This site on a Pseudomonas PH domain-containing protein posed a mixed chemical problem. Its tryptophan, methionine and phenylalanine side chains lay among charged residues and exposed backbone, so a binder had to cover greasy surface without stranding polar groups. All structures and binding effects described here were inferred by computation, not observed.

Target: MTPAEREHDAQLAEAYWATRERKTFAVDMAAGDGRKTTYHRTIYVRASTAQEATDWAREHRSMFNTPKQVGFRARLAGPMELGCTAR

Starting antibody Fv: VH: QVQLVQSGAEVKKPGSSVKVSCKASGGKFSRSIISWVRQAPGQGLEWMGSIPLFMETINYAQKFQGRVTITADESTSTAYMELSSLRSEDTAVYYCARRPSDDNVHWGQGTLVTVSS VL: DIQMTQSPSSVSASVGDRVTITCRASQGISNYHNWYQQKPGKAPKLLIYAASNLQSGVPSRFSGSGSGTDFTLTISSLQPEDFATYYCQQGSAYSTFGQGTKVEIK

Predicted structure:
């Protein structure tokens, strides 16, 4: 995905959620060994802010079998991707 | 300080249903994973199902799939477990457990459900 | 569903004894493996979370270890308040308990 495509998707998600107090965040959890990604999982969390979503995922990380060194990054979930939420 | 208060003991006939409530006070109810665990007299702990309130998923033990329904009402900070088609083997103490994080759990006082003719 | 089998089913021990309880999963599990203590008429109490992490307020004589399929709870020097039933648990939002191990006075 190009930088322009990422920015477009982010703008669509921002517009979609603009008027809602509770939003769906995609929390990307990723870890690598310095060469490649060795773990990656995206979960969908209902929260008011990206920080709240990230905090929740970190506090309950055990249910996602995350490696100890995993990084957490929350973004607003795009309306199109929400058809793929499950776990 | 966090407390979980469950509804009172019930006596039920076989074939009926029971709905046990679990009201939370203190803490952030919606951030928790709520679990239901039962314990028959003289027996061990048996996980029935869980609801992670920040997600749109509800997980049930395979044994109870189709008979158990777990719900929550955020406005009243109350979780519910309903078990249908009751049998004598369902006589047990039913616990709710609230997990605000991986390193913390709070248990309700338990609700005795007795199923007898 | 994953089966969790505890050994032994019961242990008869004296104050000061070292007690070891094992828990075996029917297949490999994540490191989210917990140990609980339960006394008659009371709800369970969390002792160890994520295999080896001691819960706040739990005495250091309790320790946990293991990974994969085999997990162990150790009480290094049994105290009078430790006579209870102990349960292992795997998982959080999808979970299974072991059948329990009763630790009783010899």
């Amino acid at each position: 995905m190009t930088p322009a495509e990422r920015e477009h998707d982010a703008q669509l998600a921002e517009a979609y959620w603009a008027t809602r107090e509770r939003k769906t965040f995609a929390v990307d959890m990723a870890a690598g060994d310095g060469r490649k990604t060795t773990y990656h999982r995206t979960i969908y969390v209902r929260a008011s802010t990206a920080q709240e979503a990230t905090d929740w995922a970190r506090e309950h990380r055990s249910m996602f079998n995350t490696p100890k060194q995993v990084g957490f990054r929350a973004r607003l979930a795009g309306p199109m991707e929400l058809g793929c939420t499950a776990r | 300080q966090v407390q979980l208060v469950q509804s009172g003991a019930e006596v039920k006939k076989p074939g009926s249903s029971v709905k046990v409530s679990c009201k939370a006070s203190g803490g952030k109810f919606s951030r928790s994973i709520i679990s239901w665990v039962r314990q028959a007299p003289g027996q061990g702990l048996e996980w029935m199902g869980s609801i992670p309130l920040f997600m749109e998923t509800i997980n049930y033990a395979q044994k109870f799939q189709g008979r158990v329904t777990i719900t929550a009402d955020e406005s009243t900070s109350t979780a519910y477990m309903e078990l249908s088609s009751l049998r004598s083997e369902d006589t047990a103490v039913y616990y709710c457990a609230r997990r605000p994080s991986d390193d913390n759990v709070h248990w309700g006082q338990g609700t005795l459900v007795t199923v007898s003719s | 569903d994953i089966q969790m089998t505890q050994s032994p089913s019961s242990v008869s021990a004296s104050v000061g004894d070292r007690v070891t309880i094992t828990c075996r999963a029917s297949q490999g599990i994540s490191n989210y493996h917990n140990w609980y203590q339960q006394k008659p008429g009371k709800a369970p109490k969390l002792l160890i979370y994520a295999a080896s992490n001691l819960q706040s307020g739990v005495p250091s004589r309790f320790s946990g270890s293991g990974s994969g399929t085999d997990f162990t709870l150790t009480i290094s020097s049994l105290q009078p308040e430790d006579f209870a039933t102990y349960y292992c648990q795997q998982g959080s939002a999808y979970s299974t308990f072991g059948q329990g191990t009763k630790v009783e006075i010899k």

Numbering is sequential along each chain. H: and L: mark the binder's heavy and light chains, and unprefixed residues belong to the target. Each design was built on the best one so far, called the parent.

## Design 1

Against the target, H:S30F/L:A93L was predicted to perform better than the starting Fv. H:Ser30 in CDR-H1 had only grazed Arg22, as had L:Ala93 in CDR-L3 with Met63. The larger phenylalanine and leucine rested against those residues, plausibly filling space that the small side chains left open. L:Ser30 lost a hydrogen bond to Asn65, while the L:Asn31 backbone gained one. Neither swap was tested alone, and both were carried forward.

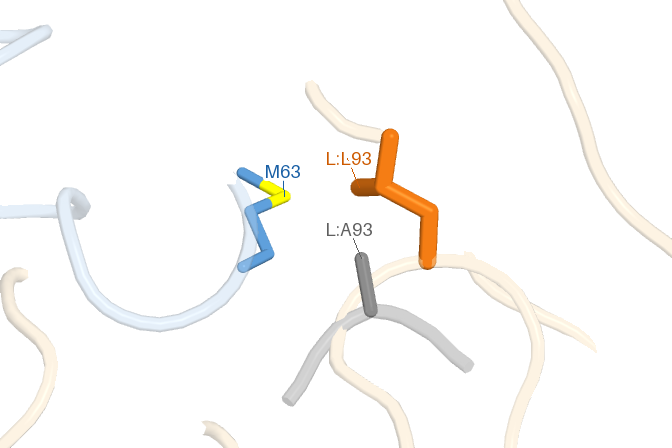
L:A93L beside Met63, with the old side chain in gray, the new one in orange and the target in blue. Here and below, any dashes link polar atoms that lie close in one sampled model; the discussion ignores those that don't recur across predictions.

## Design 2

Bottom line on H:P100T/H:D102S: much poorer predicted binding. In the parent's CDR-H3, the H:Pro100 backbone hydrogen-bonded to His60, while H:Asp102 bonded to the backbone of Glu59, Arg61 and Ser62 and to the Ser62 side chain. The variant could not be placed reliably, so its contacts were unknown. Removing proline may have loosened the loop, and serine may have been too short for aspartate's network. The parent stayed.

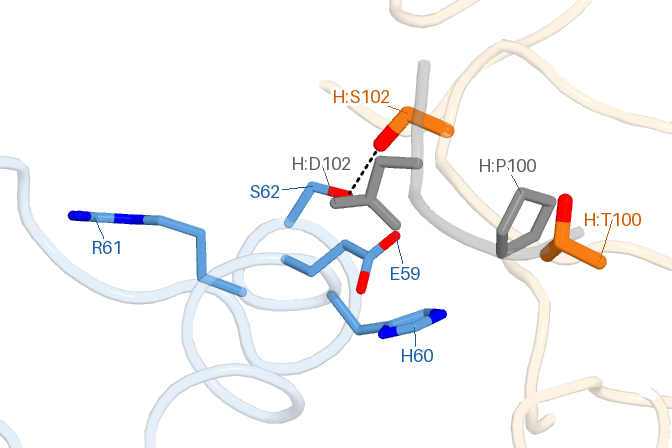
H:D102S and H:P100T, shown with Glu59, His60, Arg61 and Ser62.

## Design 3

Modelled binding under H:P100I/L:Y32F/L:L93F was severely impaired. H:Ile100 kept the backbone bond to His60, L:Phe32 in CDR-L1 reached Met63 as well as Ser62, and L:Phe93 reached Phe64 as well as Met63. Nearby, H:Asp102 lost its bond to the Arg61 backbone, hinting at a disturbed CDR-H3, but the contacts did not explain so large a drop. The swaps were discarded.

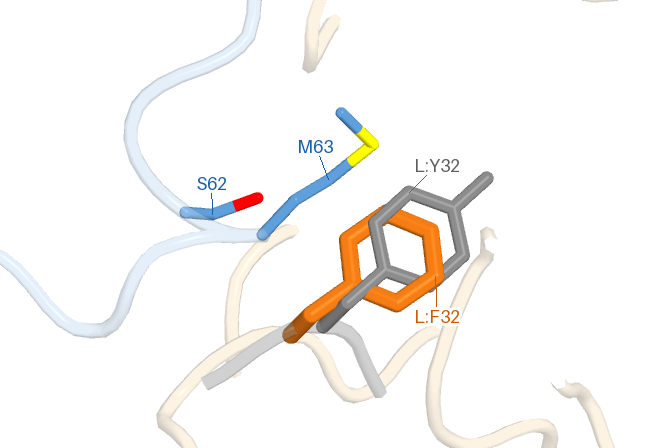
L:Y32F next to Ser62 and Met63.

## Design 4

The computed effect of H:R31K/H:P100T/H:D102H on binding was strongly negative. The parent's H:Arg31, in CDR-H1, had made a backbone hydrogen bond to Trp56, but no trustworthy complex emerged for comparison. Lysine preserved that position's charge, so the likelier culprits were the lost proline and the bulky imidazole replacing a compact carboxylate beside Ser62. Nothing was kept.

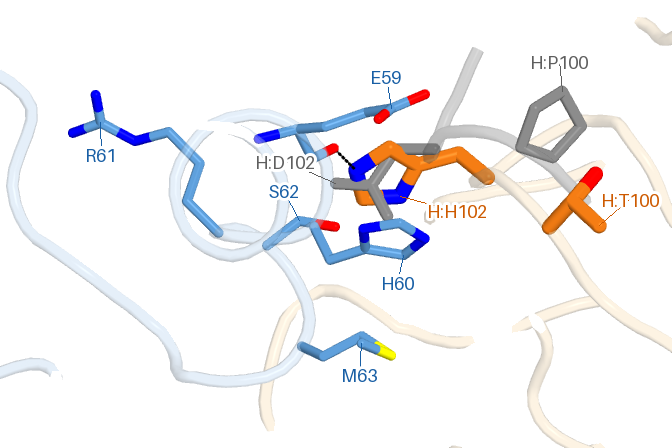
H:D102H and H:P100T with the target stretch from Glu59 to Met63.

## Design 5

H:F54Y/L:S30A/L:Y32M probably impaired binding, and the predicted loss was large. H:Phe54 in CDR-H2 had nestled among Val45, Ala47, Glu52 and Trp56. Tyrosine added a hydrogen bond to Glu52 but lost Ala47, and H:Phe30 came away from Arg22, suggesting that the hydroxyl fitted only at a cost to nearby packing. L:Ala30 touched Asn65 where serine had touched Met63, and L:Met32 remained against Ser62. The parent was retained.

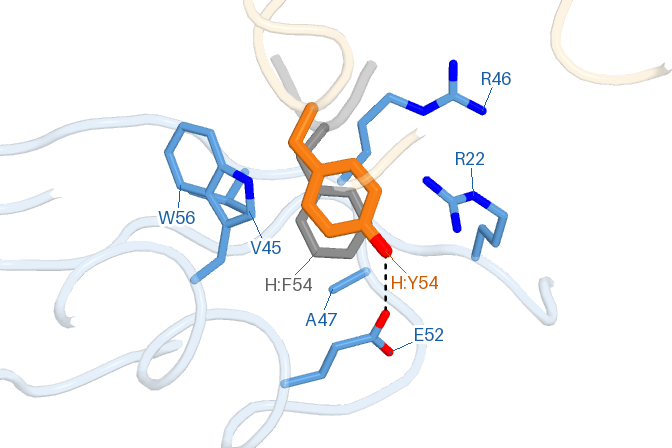
H:F54Y among Val45, Arg46, Ala47, Glu52 and Trp56.

## Design 6

In the predictions, H:F30R/H:I33Y/L:Y32S appeared to impair binding badly. No dependable binding geometry was found, leaving only the old contacts as clues. H:Phe30 had leaned on Arg22, where another arginine could be repelled. H:Ile33 in CDR-H1 had sat against Trp56 and His60, perhaps with no room for tyrosine, and L:Tyr32 had covered Ser62. These swaps were dropped.

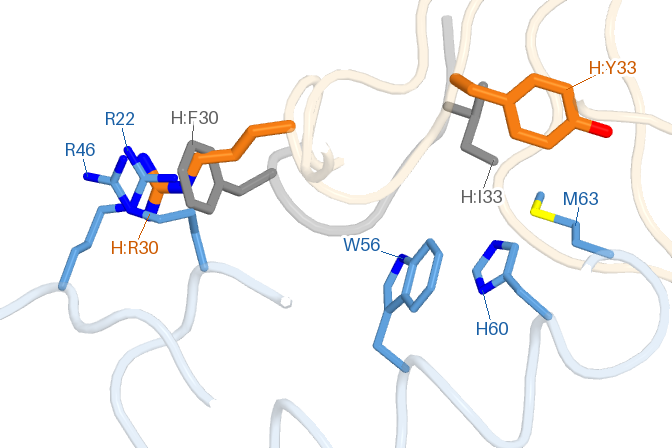
H:F30R and H:I33Y, shown with Arg22, Arg46, Trp56, His60 and Met63.

## Design 7

Against the target, H:F54M/H:M55L/L:N31D was predicted to outperform the parent. Flexible H:Met54 kept phenylalanine's packing partners and its backbone bond to Arg46. Branched H:Leu55 touched Val45 and Phe64 as well as Trp56, extending CDR-H2's hydrophobic coverage.

In CDR-L1, L:Asp31 gave up asparagine's hydrogen bonds to Asn65 for a salt bridge with Arg61, a hydrogen bond to Ser62 and contact with Lys68. Fuller packing and an acid facing basic residues could both have helped. All three swaps entered the new parent.

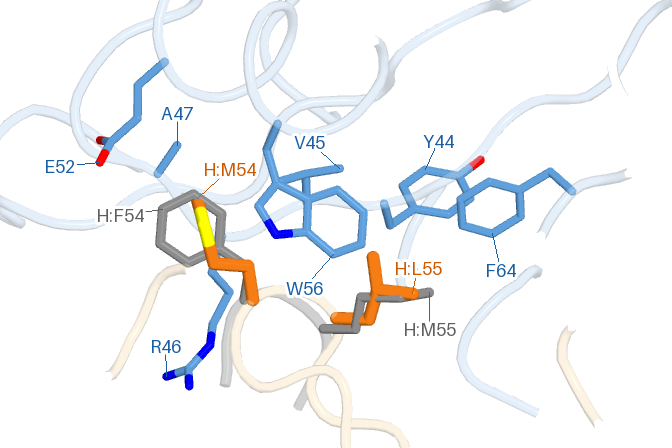
H:F54M and H:M55L near Val45, Ala47, Glu52, Trp56 and Phe64.

## Design 8

Bottom line on L:S30Q/L:S92V/L:L93Y: predicted binding was essentially unaffected. L:Gln30 hydrogen-bonded to Asn65 instead of the Ser62 backbone. L:Val92 and L:Tyr93 both settled against Asn65, and the tyrosine retained leucine's backbone bond to Met63. L:Asp31 switched its salt bridge from Arg61 to Lys68. These looked like even trades, and the parent stayed.

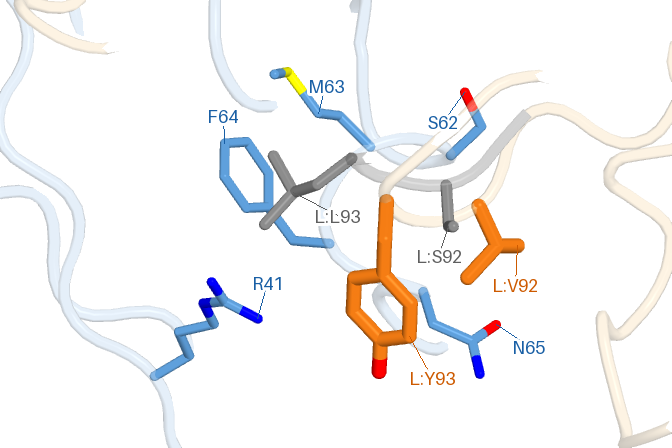
L:L93Y and L:S92V beside Met63, Phe64 and Asn65.

## Design 9

Binding under H:M54Y/H:D102L/L:D31W was computed to be greatly impaired. The complex was too uncertain to read, but the chemistry suggested reasons. Leucine could not reproduce H:Asp102's side-chain hydrogen bonding at Ser62, tryptophan could not replace L:Asp31's salt bridge to Arg61, and tyrosine put a rigid ring where H:Met54 had fitted against Val45 and Trp56. None was carried forward.

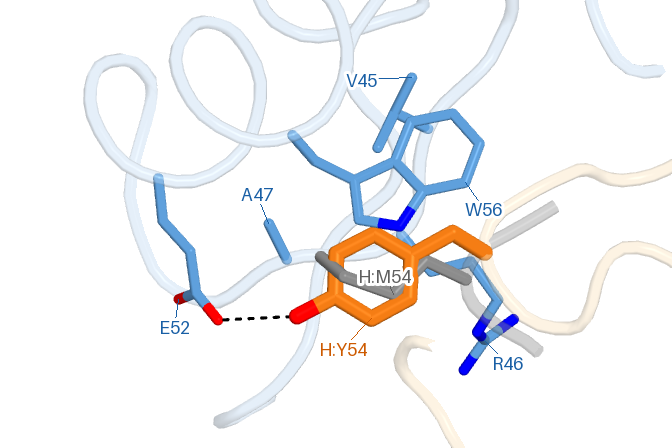
H:M54Y, shown with Val45, Arg46, Ala47, Glu52 and Trp56.

## Design 10

The modelled effect of L:S30F/L:G91R/L:S92G on binding was roughly neutral. L:Phe30 lost serine's bond to the Ser62 backbone and lay against Asn65 and Pro67. In CDR-L3, L:Arg91 and L:Gly92 only skimmed the target, like their predecessors, which may be why such different side chains were tolerated. The parent was unchanged.

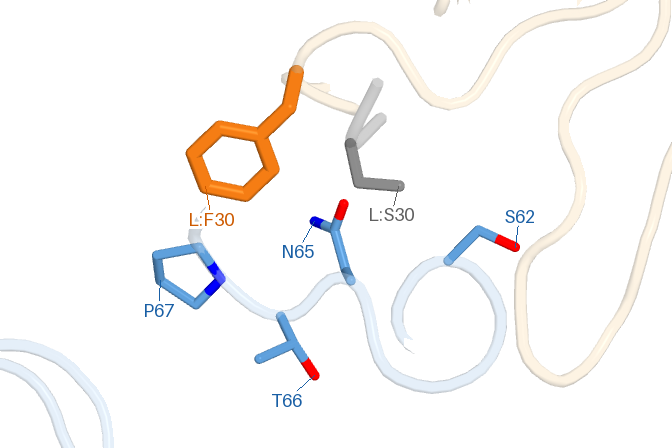
L:S30F near Ser62, Asn65, Thr66 and Pro67.

## Design 11

Going by the predictions, H:R99I/L:Y32N/L:G91P probably improved binding. L:Tyr32 had simply rested on Ser62 and Met63. The smaller L:Asn32 hydrogen-bonded to Arg61, Asn65 and the Thr66 backbone, so an amide able to both donate and accept seemed suited to this polar stretch.

In CDR-H3, H:Arg99 had hardly reached His60, whereas H:Ile99 bonded to it through the backbone, as H:Ser101 now did too. L:Pro91 made little contact, though it may have stiffened its loop. The credit could not be divided, and all three swaps joined the parent.

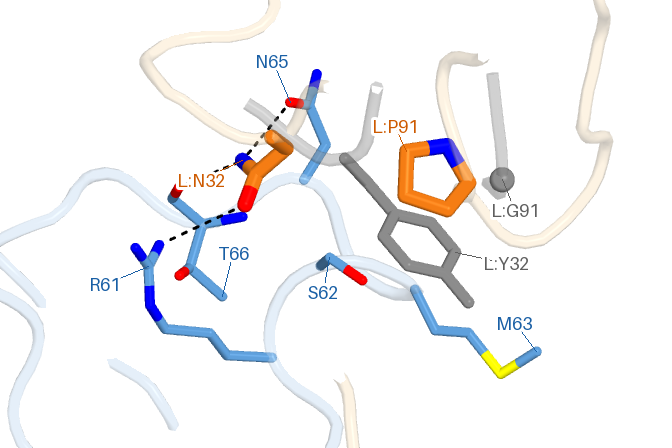
L:Y32N and L:G91P with Arg61, Ser62, Met63, Asn65 and Thr66.

## Design 12

Against the target, H:D102E/L:D31S/L:S92K was expected to perform worse than the parent. H:Glu102 kept the bonds to Glu59 and Ser62 but lost aspartate's close packing and its bond to the Arg61 backbone. H:Ile99 and H:Ser101 also lost their bonds to His60, as though the extra methylene had displaced the loop. L:Ser31 forfeited the Arg61 salt bridge and found no lasting partner, while L:Lys92 gained contact with Met63 and Asn65. The swaps were not kept.

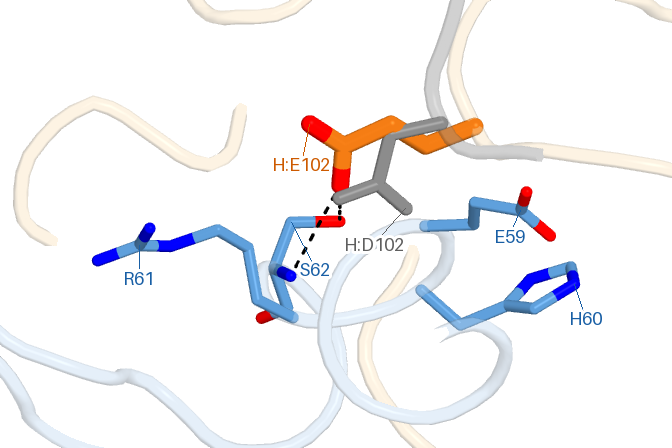
H:D102E beside Glu59, His60, Arg61 and Ser62.

## Design 13

Bottom line on H:R31Q/L:I29D/L:L93A: little change in computed binding. H:Gln31 replaced the salt bridge to Glu52 with a hydrogen bond and kept the backbone bond to Trp56. L:Asp29 in CDR-L1 largely lost isoleucine's contact with Asn65. L:Ala93 preserved both the packing and the backbone bond with Met63, suggesting that leucine's bulk was dispensable in this background. The parent stayed.

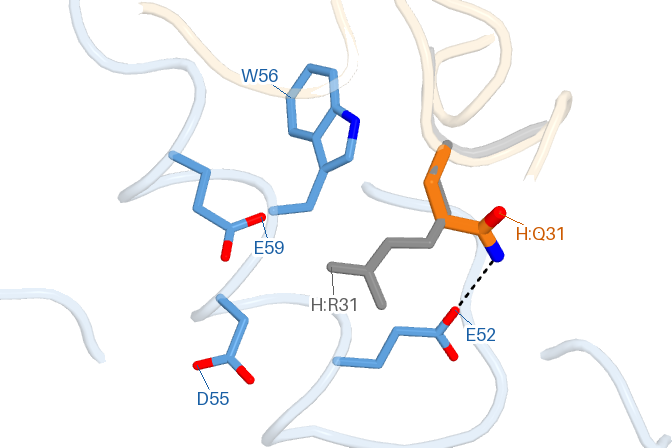
H:R31Q near Glu52, Asp55, Trp56 and Glu59.

## Design 14

Predicted binding under H:K28S/H:I33V was about preserved. Neither H:Lys28 nor H:Ser28 in CDR-H1 engaged the target consistently. The shorter H:Val33 lost Trp56 but still met His60 and Met63, which apparently sufficed. With no clear gain, the parent was retained.

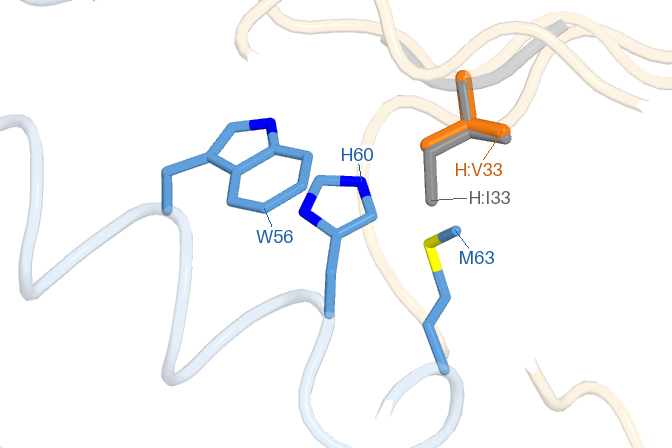
H:I33V with Trp56, His60 and Met63.

## Design 15

The predicted effect of H:M54Y/L:D31E/L:N32S on binding was sharply negative. H:Tyr54 again gained a hydrogen bond to Glu52 and lost Ala47, while H:Phe30 left Arg22 and Arg46. L:Glu31 kept its charge and the Lys68 contact but not the Arg61 salt bridge. L:Ser32 bonded to Ser62 and Asn65 but missed Arg61 and Thr66. Either chain could have caused the drop, and the swaps were discarded.

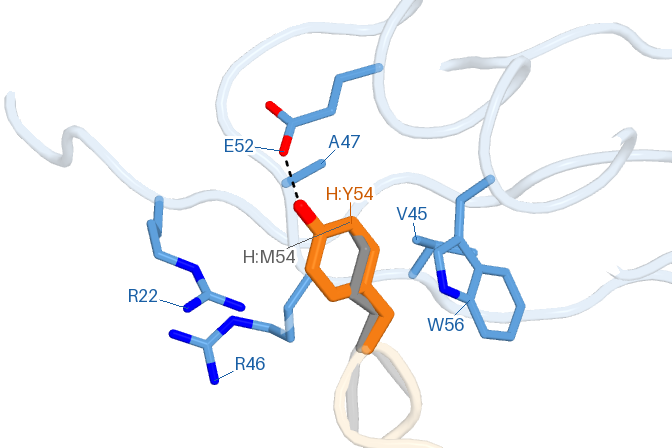
H:M54Y with Arg22, Val45, Arg46, Ala47, Glu52 and Trp56.

## What the predictions favored

Design 11 was the best overall, combining H:S30F/H:F54M/H:M55L/H:R99I with L:N31D/L:Y32N/L:G91P/L:A93L. Its interface was modelled with confidence, and it was predicted to bind far better than the starting Fv.

Final sequence: VH: QVQLVQSGAEVKKPGSSVKVSCKASGGKFFRSIISWVRQAPGQGLEWMGSIPLMLETINYAQKFQGRVTITADESTSTAYMELSSLRSEDTAVYYCARIPSDDNVHWGQGTLVTVSS VL: DIQMTQSPSSVSASVGDRVTITCRASQGISDNHNWYQQKPGKAPKLLIYAASNLQSGVPSRFSGSGSGTDFTLTISSLQPEDFATYYCQQPSLYSTFGQGTKVEIK

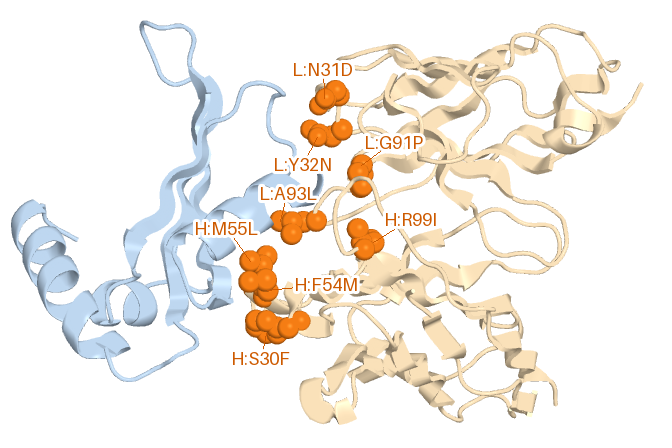
The whole final complex, with the target in pale blue, the binder in pale orange and side chains that differ from the start as orange spheres.

Over Val45, Trp56, Met63 and Phe64, the predictions favored medium-sized nonpolar side chains: H:Met54, H:Leu55 and H:Ile33 or H:Val33, flanked by H:Phe30 against Arg22 and Arg46. Along Glu59 to Ser62, they favored CDR-H3 backbone hydrogen bonds, with H:Ile99, H:Pro100 and H:Asp102 in place. Around Arg61, Asn65 and Lys68, they favored a short acid and a small amide, L:Asp31 and L:Asn32. H:Lys28, L:Ser30 and the CDR-L3 positions L:91 and L:92 looked more permissive.

Every design that introduced H:Tyr54 or replaced H:Pro100, H:Asp102 or L:Asp31 had poorer predicted binding, although each carried other swaps too. On that evidence, the predictions favored avoiding those changes, including the seemingly mild lengthening of either aspartate to glutamate.